# Side-chain replacements in a minibinder against an OmpA family protein

The target is an OmpA family protein from Bermanella marisrubri, or possibly one domain of it. Its binding site is mostly helical, with a short stretch of loop.

Target sequence: MSQKEVVSEEFPHAGTSMQEGQSLLAANDDESPKQTFLSAVQFDFDSSELTGKARMKLLAKMADLQKQGVSSVSVFGFTDNVGAEAYNKNLAKDRASTVARFLANGGVQINEVVGKPLCCYLVDNESDQNRHVNRRAEIHLGN

Starting 76-residue minibinder: VSSLSKKERKKALKKQLRSVVRQMGLDELDIDNDDEVKFTDSLLSVYKKAKKDPSKAEKLKQFIDLIKEYAKVLDD

Computed backbone of the complex, before any changes:
Amino acid sequence: MSQKEVVSEEFPHAGTSMQEGQSLLAANDDESPKQTFLSAVQFDFDSSELTGKARMKLLAKMADLQKQGVSSVSVFGFTDNVGAEAYNKNLAKDRASTVARFLANGGVQINEVVGKPLCCYLVDNESDQNRHVNRRAEIHLGN
Amino acid sequence: VSSLSKKERKKALKKQLRSVVRQMGLDELDIDNDDEVKFTDSLLSVYKKAKKDPSKAEKLKQFIDLIKEYAKVLDD
């Protein structure tokens, strides 16, 4: 019984209430690895190159991760809502890959590198400022 | 927090980073270049070298603290 892949997700992250005592399933509502978020960096439009700001943020983060003894991380790349799906699939993966390579060069072990185009927006895509927030890569704890 | 303050804070932090790296006995940072990519590559190189040497642990901590301050200035 393979789990998760067909889930379509309509349910588990609904903030299931805590009324059920210990079976609150707060862990379920928190869904590993979504509680594993560590940091994010943003990208300019149509770019998977790290800005100077992003590079400094990643350097600071990798030092923290190694001090805390984190064994590995996964990196997820995202796009805003602009452009064709196939194009954004590559762009999302390239963003994740670029961040993963920077971290690996600094000695951080990489678990997964995944592109997630045209989804999972942090804010609406109604302004350039908001689209910039969505053009990002996220770093999560790995297994 | 004026534009004067941000530019001057960046320059001061670059000088402090150069000083800490110098105290670690590692290659001097070029802080007179506007190329942020080259500068951050140099910082990564220092990090990789310093973390291999336990005798540099205290200075490495100072180095990382300055990097965090610099990142905050860029975020401003």
């Amino acid at each position: 019984m393979s789990q998760k892949e067909v889930v379509s997700e309509e349910f588990p992250h609904a903030g299931t209430s805590m009324q059920e005592g210990q079976s609150l399933l707060a862990a379920n509502d928190d869904e590993s690895p979504k509680q594993t978020f560590l940091s994010a960096v943003q990208f300019d439009f149509d770019s998977s190159e790290l800005t100077g700001k992003a590079r400094m943020k990643l350097l600071a983060k990798m030092a923290d991760l190694q001090k805390q003894g984190v064994s590995s991380v996964s990196v997820f790349g995202f796009t805003d809502n602009v452009g064709a799906e196939a194009y954004n699939k590559n762009l999302a993966k390239d963003r994740a890959s670029t961040v993963a390579r920077f971290l690996a060069n600094g000695g951080v072990q990489i678990n997964e590198v995944v592109g997630k185009p045209l989804c999972c927006y942090l804010v609406d895509n109604e302004s350039d400022q908001n689209r910039h927030v969505n053009r990002r890569a996220e770093i999560h704890l790995g297994n | 927090v004026s534009s004067l303050s941000k530019k001057e804070r960046k320059k001061a932090l670059k000088k402090q980073l150069r000083s800490v790296v110098r105290q670690m006995g590692l290659d001097e940072l070029d802080i007179d270049n506007d190329d942020e990519v080259k500068f951050t590559d140099s910082l990564l190189s220092v990090y990789k070298k310093a973390k291999k040497d336990p005798s540099k642990a205290e200075k490495l901590k100072q180095f990382i603290d300055l990097i965090k301050e610099y990142a905050k200035v860029l975020d401003d």

All structures and binding changes here are computational predictions, not experimental observations. Each mutant is made from the running best, initially the starting binder, and compared with it. Replacements carry forward only when a mutant becomes the running best.

## p.Leu43Ala

Q: How does p.Leu43Ala fare against the target?

A: It is predicted to fare about as well as the running best. Leucine in the binder's second helix rests against target Met56 and Leu59, which alanine only grazes. That packing appears dispensable.

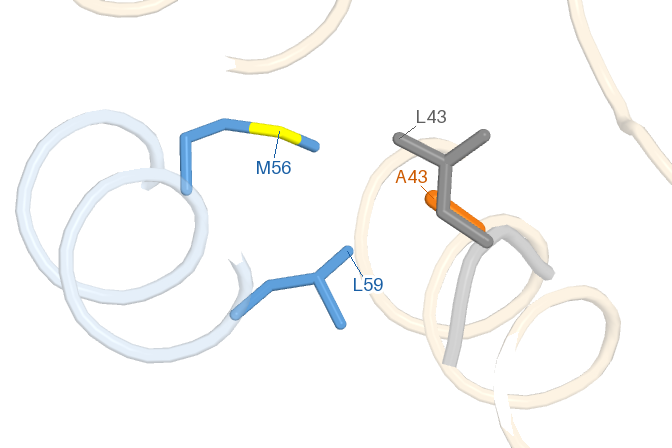
p.Leu43Ala, with the old side chain gray, the new one orange, and target Met56 and Leu59 blue. Throughout, dashed lines are the polar contacts of just the one model drawn; the text counts only contacts that most of the models share.

## p.Val37Gln

Q: Does p.Val37Gln improve affinity?

A: No, predicted affinity drops. Both side chains lie against target Arg55, so the contacts offer no clear explanation. Compact, nonpolar valine may better suit the arginine's hydrocarbon stem.

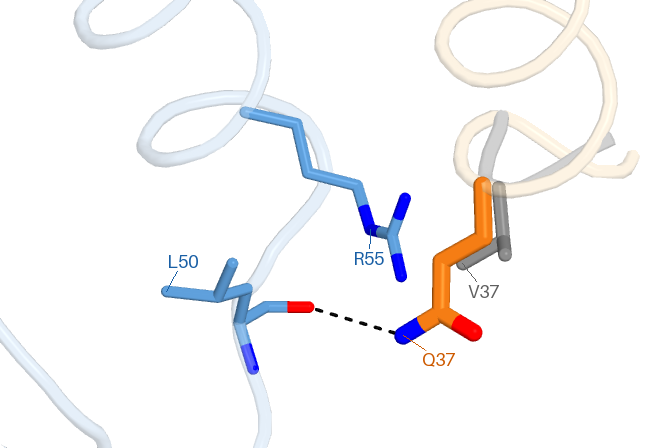
p.Val37Gln with target Leu50 and Arg55.

## p.Asp75Val

Q: Is p.Asp75Val enhancing, neutral or detrimental?

A: Detrimental to modelled affinity. Aspartate in the binder's third helix forms a salt bridge with target Lys53. Uncharged valine hardly reaches that lysine, and the lost attraction probably explains the decline.

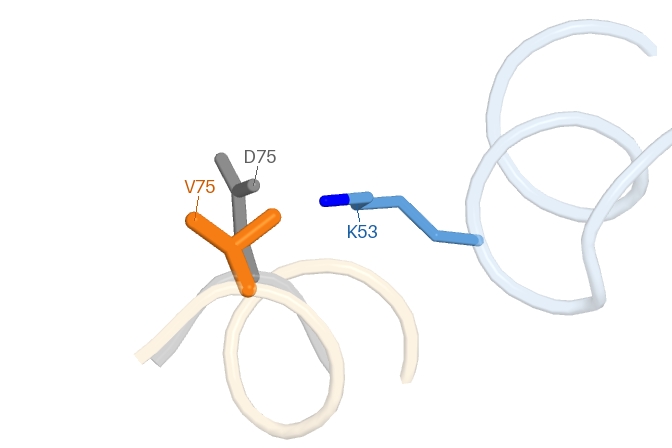
p.Asp75Val near target Lys53, with the old binder overlaid on the new pose.

## p.Lys48Arg

Q: After p.Lys48Arg, how well does the binder bind?

A: About as well as before, the prediction suggests. Lysine hydrogen-bonds to target Asn105, while arginine leans on that residue and bonds to its backbone. Either long, positive donor seems adequate.

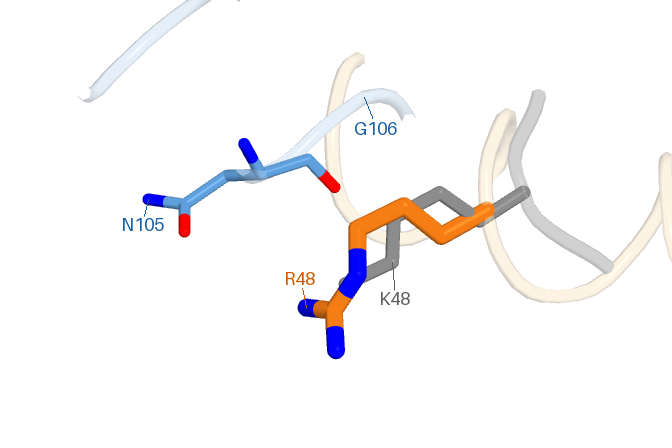
p.Lys48Arg with target Asn105 and Gly106.

## p.Lys51Val and p.Ile64Lys

Q: What would you anticipate from p.Lys51Val with p.Ile64Lys?

A: A large decline in predicted binding. Binder position 51 loses its hydrogen bond to the backbone of target Gly106 and keeps no stable contact. Binder position 64 still meets target Ala63, but now brings a charge to that nonpolar residue. Either replacement, or both, could be responsible.

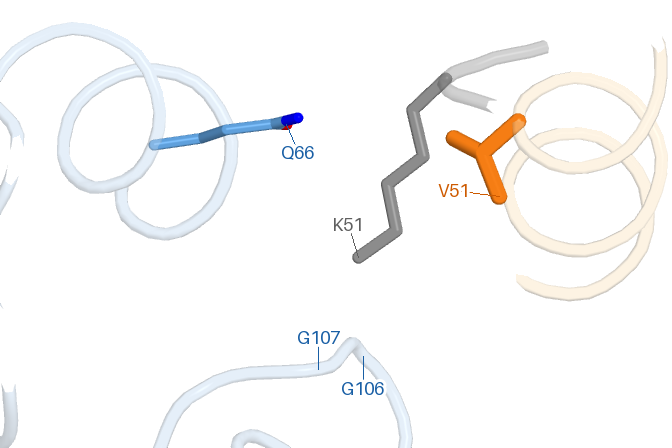
p.Lys51Val with target Gln66, Gly106 and Gly107.

## p.Asp75Glu

Q: Does p.Asp75Glu compromise binding?

A: No, computed binding is intact. The salt bridge to target Lys53 gives way to simple packing. Unlike valine, however, glutamate keeps a negative charge nearby, which may be enough.

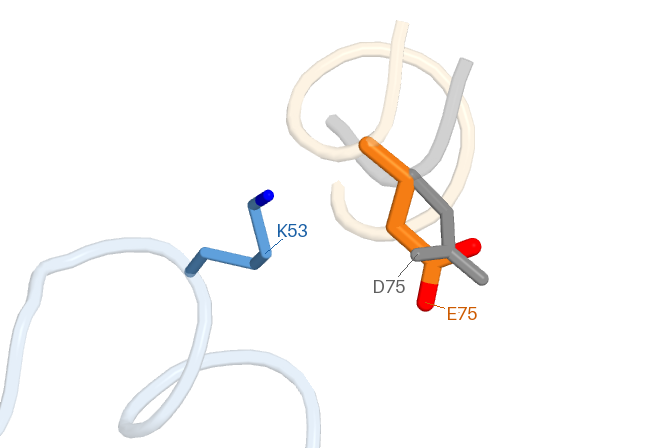
p.Asp75Glu beside target Lys53.

## p.Thr40Ala and p.Lys51Leu

Q: How does the binder fare with p.Thr40Ala and p.Lys51Leu?

A: It is predicted to fare better and becomes the running best. Alanine, a good helix former, keeps threonine's contacts with target Arg55 and Met56. Leucine trades the hydrogen bond to target Gly106 for packing against target Gln66, which loses its hydrogen bond to binder Tyr47. Packing and helix stability may outweigh the lost bonds, but neither replacement can be credited alone.

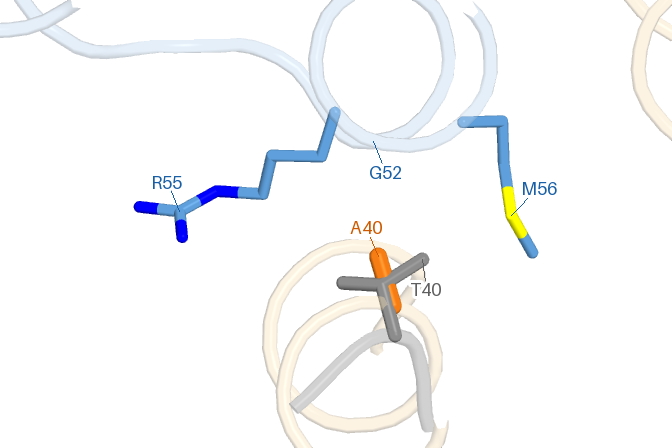
p.Thr40Ala with target Gly52, Arg55 and Met56.

## p.Leu44Phe and p.Lys68Glu

Q: Do p.Leu44Phe and p.Lys68Glu raise affinity?

A: No, modelled affinity falls. Phenylalanine keeps leucine's contacts with target Met62, Phe102 and Asn105 and adds Gly106, but binder Lys48 loses its hold on Asn105. Glutamate gains a salt bridge to target Lys67, yet puts a like charge beside target Asp64, the old lysine's partner. Repulsion and crowding are both plausible causes.

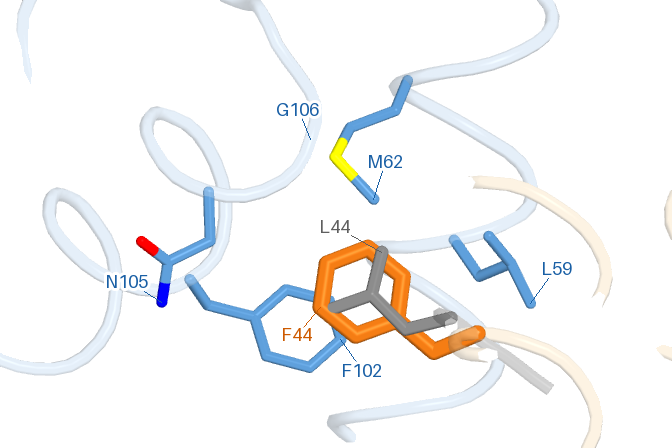
p.Leu44Phe with target Leu59, Met62, Phe102, Asn105 and Gly106.

## p.Asp41Lys and p.Leu43Phe

Q: How would you classify the effect of p.Asp41Lys with p.Leu43Phe?

A: Detrimental, by prediction. Aspartate's salt bridge to target Arg55 disappears, and the positive lysine scarcely meets that arginine. Phenylalanine contacts target Met56 as leucine does. Binder Ile67 and Lys68 gain contacts with target Met56 and Ala60, respectively. Charge reversal is the likelier cause, though it is not tested alone.

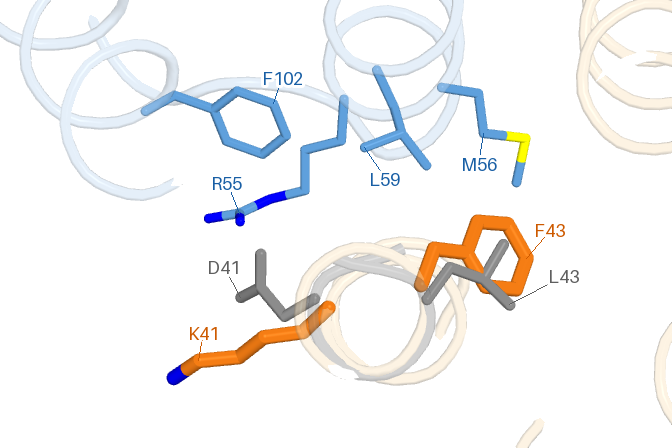
p.Leu43Phe and p.Asp41Lys with target Arg55, Met56, Leu59 and Phe102.

## p.Ile67Pro

Q: How well does the binder hold on after p.Ile67Pro?

A: Less well, according to the model. Proline keeps the contact with target Leu59 and adds Met56. Binder Lys68 reaches target Ala60, while binder Ala40 loses Met56. Proline lacks a backbone amide hydrogen and may distort the third helix.

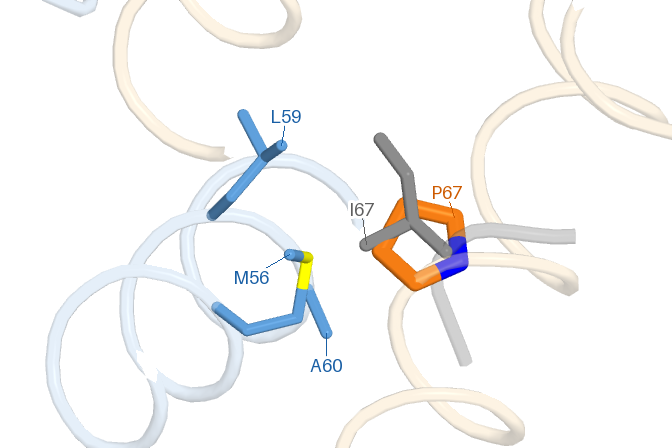
p.Ile67Pro with target Met56, Leu59 and Ala60.

## p.Tyr70Phe

Q: What outcome would you expect from p.Tyr70Phe?

A: Essentially no change in predicted binding. Both rings sit against target Met56, so the hydroxyl seems unnecessary. Binder Leu44 loses contact with target Asn105 at no evident cost.

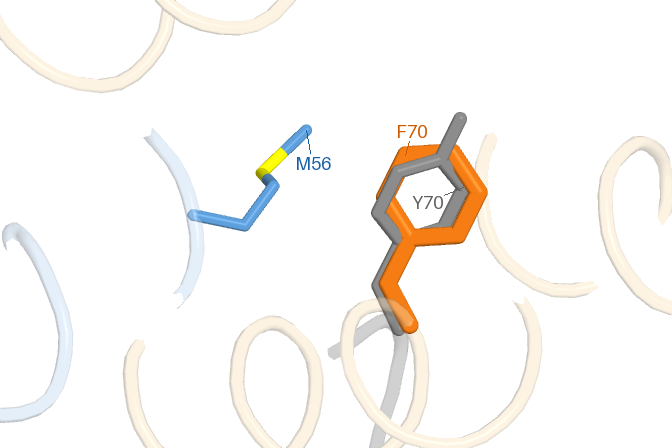
p.Tyr70Phe beside target Met56.

## p.Leu43Met

Q: Is binding compromised by p.Leu43Met?

A: No, it is expected to hold steady. Methionine, similarly sized and nonpolar, takes over leucine's contact with target Met56. Binder Ile67 also reaches Met56, without clear benefit.

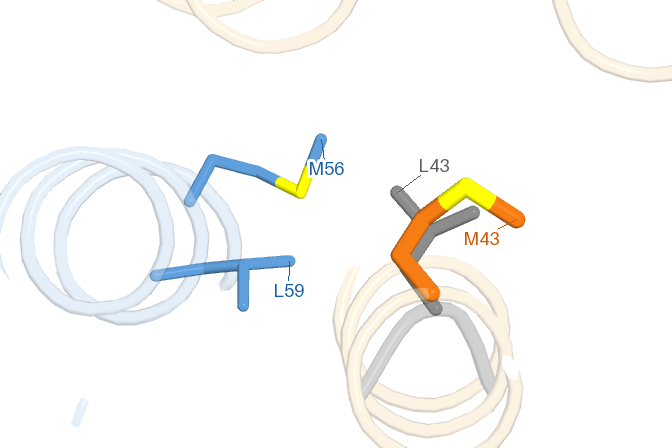
p.Leu43Met with target Met56 and Leu59.

## p.Leu43Ala alongside Ala40 and Leu51

Q: How does p.Leu43Ala fare in the current running best?

A: It fares better in the prediction, and this mutant becomes the running best. Alanine gives up leucine's contact with target Met56 and only brushes Leu59, while binder Ile67 gains Met56. A smaller side chain may let its neighbours settle closer, although the same Ile67 contact brings no gain with p.Leu43Met. Since p.Leu43Ala is neutral in the starting binder, its value apparently depends on one or both retained replacements.

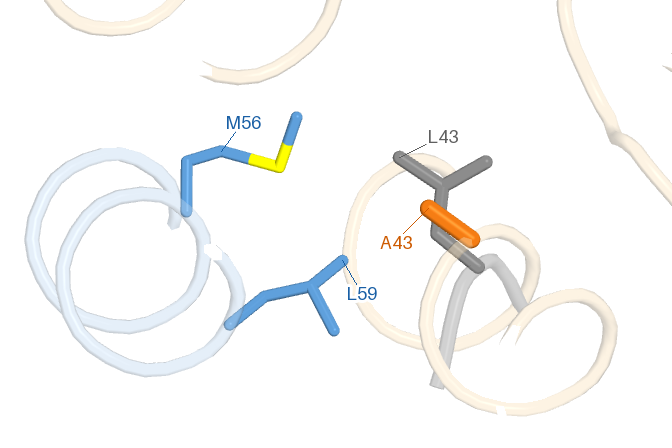
p.Leu43Ala with target Met56 and Leu59.

## p.Phe39Leu and p.Tyr47Arg

Q: Does affinity improve with p.Phe39Leu and p.Tyr47Arg?

A: No, computed affinity drops. Leucine preserves phenylalanine's contact with target Met56. Arginine keeps target Met62 and hydrogen-bonds to Gln66 and the Gly106 backbone, but abandons Leu59 and Ala63. Several neighbouring contacts also shift. The new bonds may not repay tyrosine's lost nonpolar coverage, though the two replacements cannot be separated.

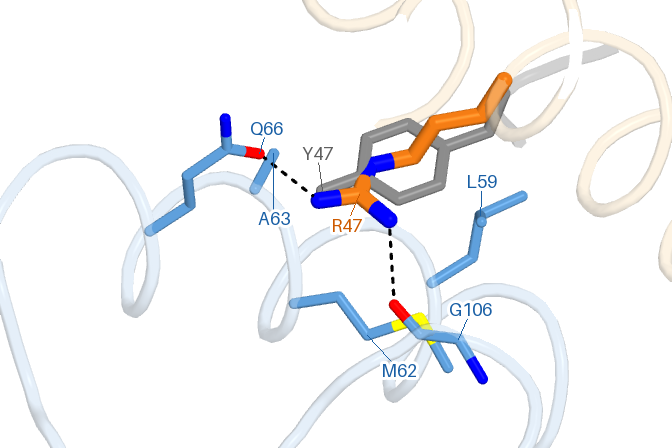
p.Tyr47Arg with target Leu59, Met62, Ala63, Gln66 and Gly106.

## p.Asn33Gly and p.Ile64Val

Q: Are p.Asn33Gly and p.Ile64Val together enhancing, neutral or detrimental?

A: Neutral for predicted affinity. Binder position 33 lies in a loop, without lasting target contact before or after. Valine, branched and nonpolar like isoleucine, still rests on target Ala63.

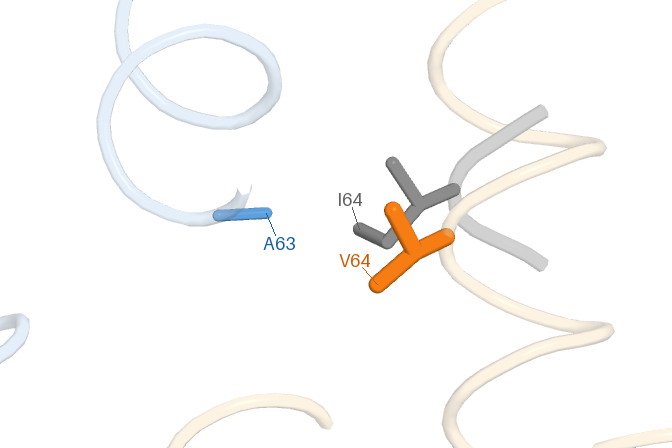
p.Ile64Val beside target Ala63.

## p.Tyr47Ala

Q: After p.Tyr47Ala, how well does the binder bind?

A: Far less well, the model predicts. Tyrosine spans target Leu59, Met62 and Ala63, whereas alanine makes no persistent contact. Binder Asp41 and Leu44 also lose packing against target Arg55 and Met62, respectively. The ring appears to anchor this part of the interface.

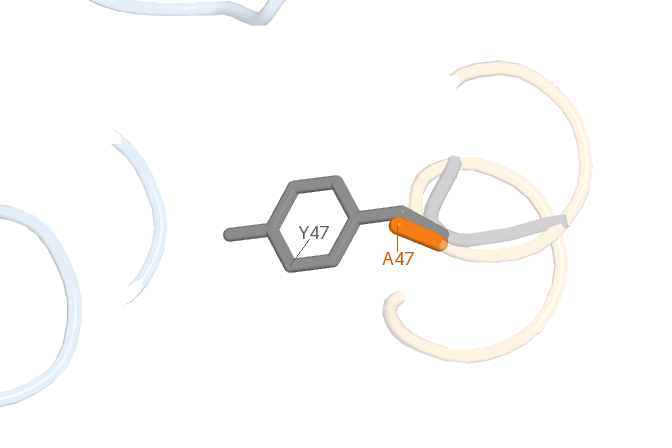
p.Tyr47Ala, with the old binder overlaid on the new pose and no target residue close enough to draw.

## p.Lys38Gln and p.Asp75Glu

Q: What would you anticipate from p.Lys38Gln with p.Asp75Glu?

A: Essentially no change in modelled binding. Neither side chain at binder position 38 consistently engages the target. Glutamate here preserves the salt bridge to target Lys53, again suggesting that either acid serves.

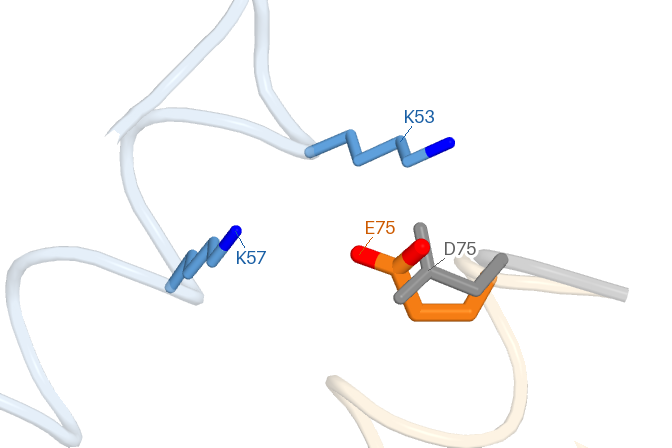
p.Asp75Glu with target Lys53 and Lys57.

## What this target wants from a binder

The overall best design carries p.Thr40Ala, p.Leu43Ala and p.Lys51Leu, and is predicted to bind far better than the starting binder.

Final sequence: VSSLSKKERKKALKKQLRSVVRQMGLDELDIDNDDEVKFADSALSVYKKALKDPSKAEKLKQFIDLIKEYAKVLDD

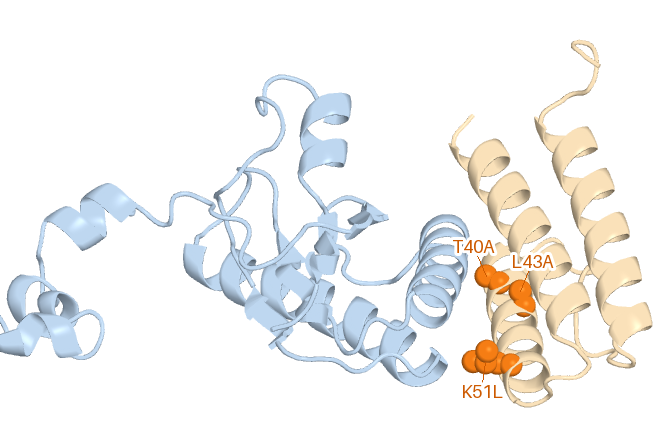
The final complex, with the target pale blue, the binder pale orange and the side chains that differ from the start as orange spheres.

The predictions favor a nonpolar face on two intact helices. Binder Tyr47, lying across target Leu59, Met62 and Ala63, is the clearest anchor. Binder Leu44 meets target Met62 and Phe102, while binder Phe39, Ile67, Tyr70 and Leu74 surround target Met56. Binder position 70 accepts tyrosine or phenylalanine, and 64 isoleucine or valine. Alanine at 40 and leucine at 51 are favored as a pair, and in their company so is alanine at 43.

Around this face, the predictions favor complementary charges: binder Asp41 opposite target Arg55, binder Lys68 opposite target Asp64, and an acid at binder position 75 near target Lys53. Lysine or arginine at binder position 48 supplies a hydrogen bond to target Asn105.

In the binder, the predictions argue against stripping the ring from 47, and against glutamine at 37, proline at 67 or valine at 75. Charge reversals at 41 and 68 and lysine at 64 also look unfavorable, though that evidence comes only from paired replacements.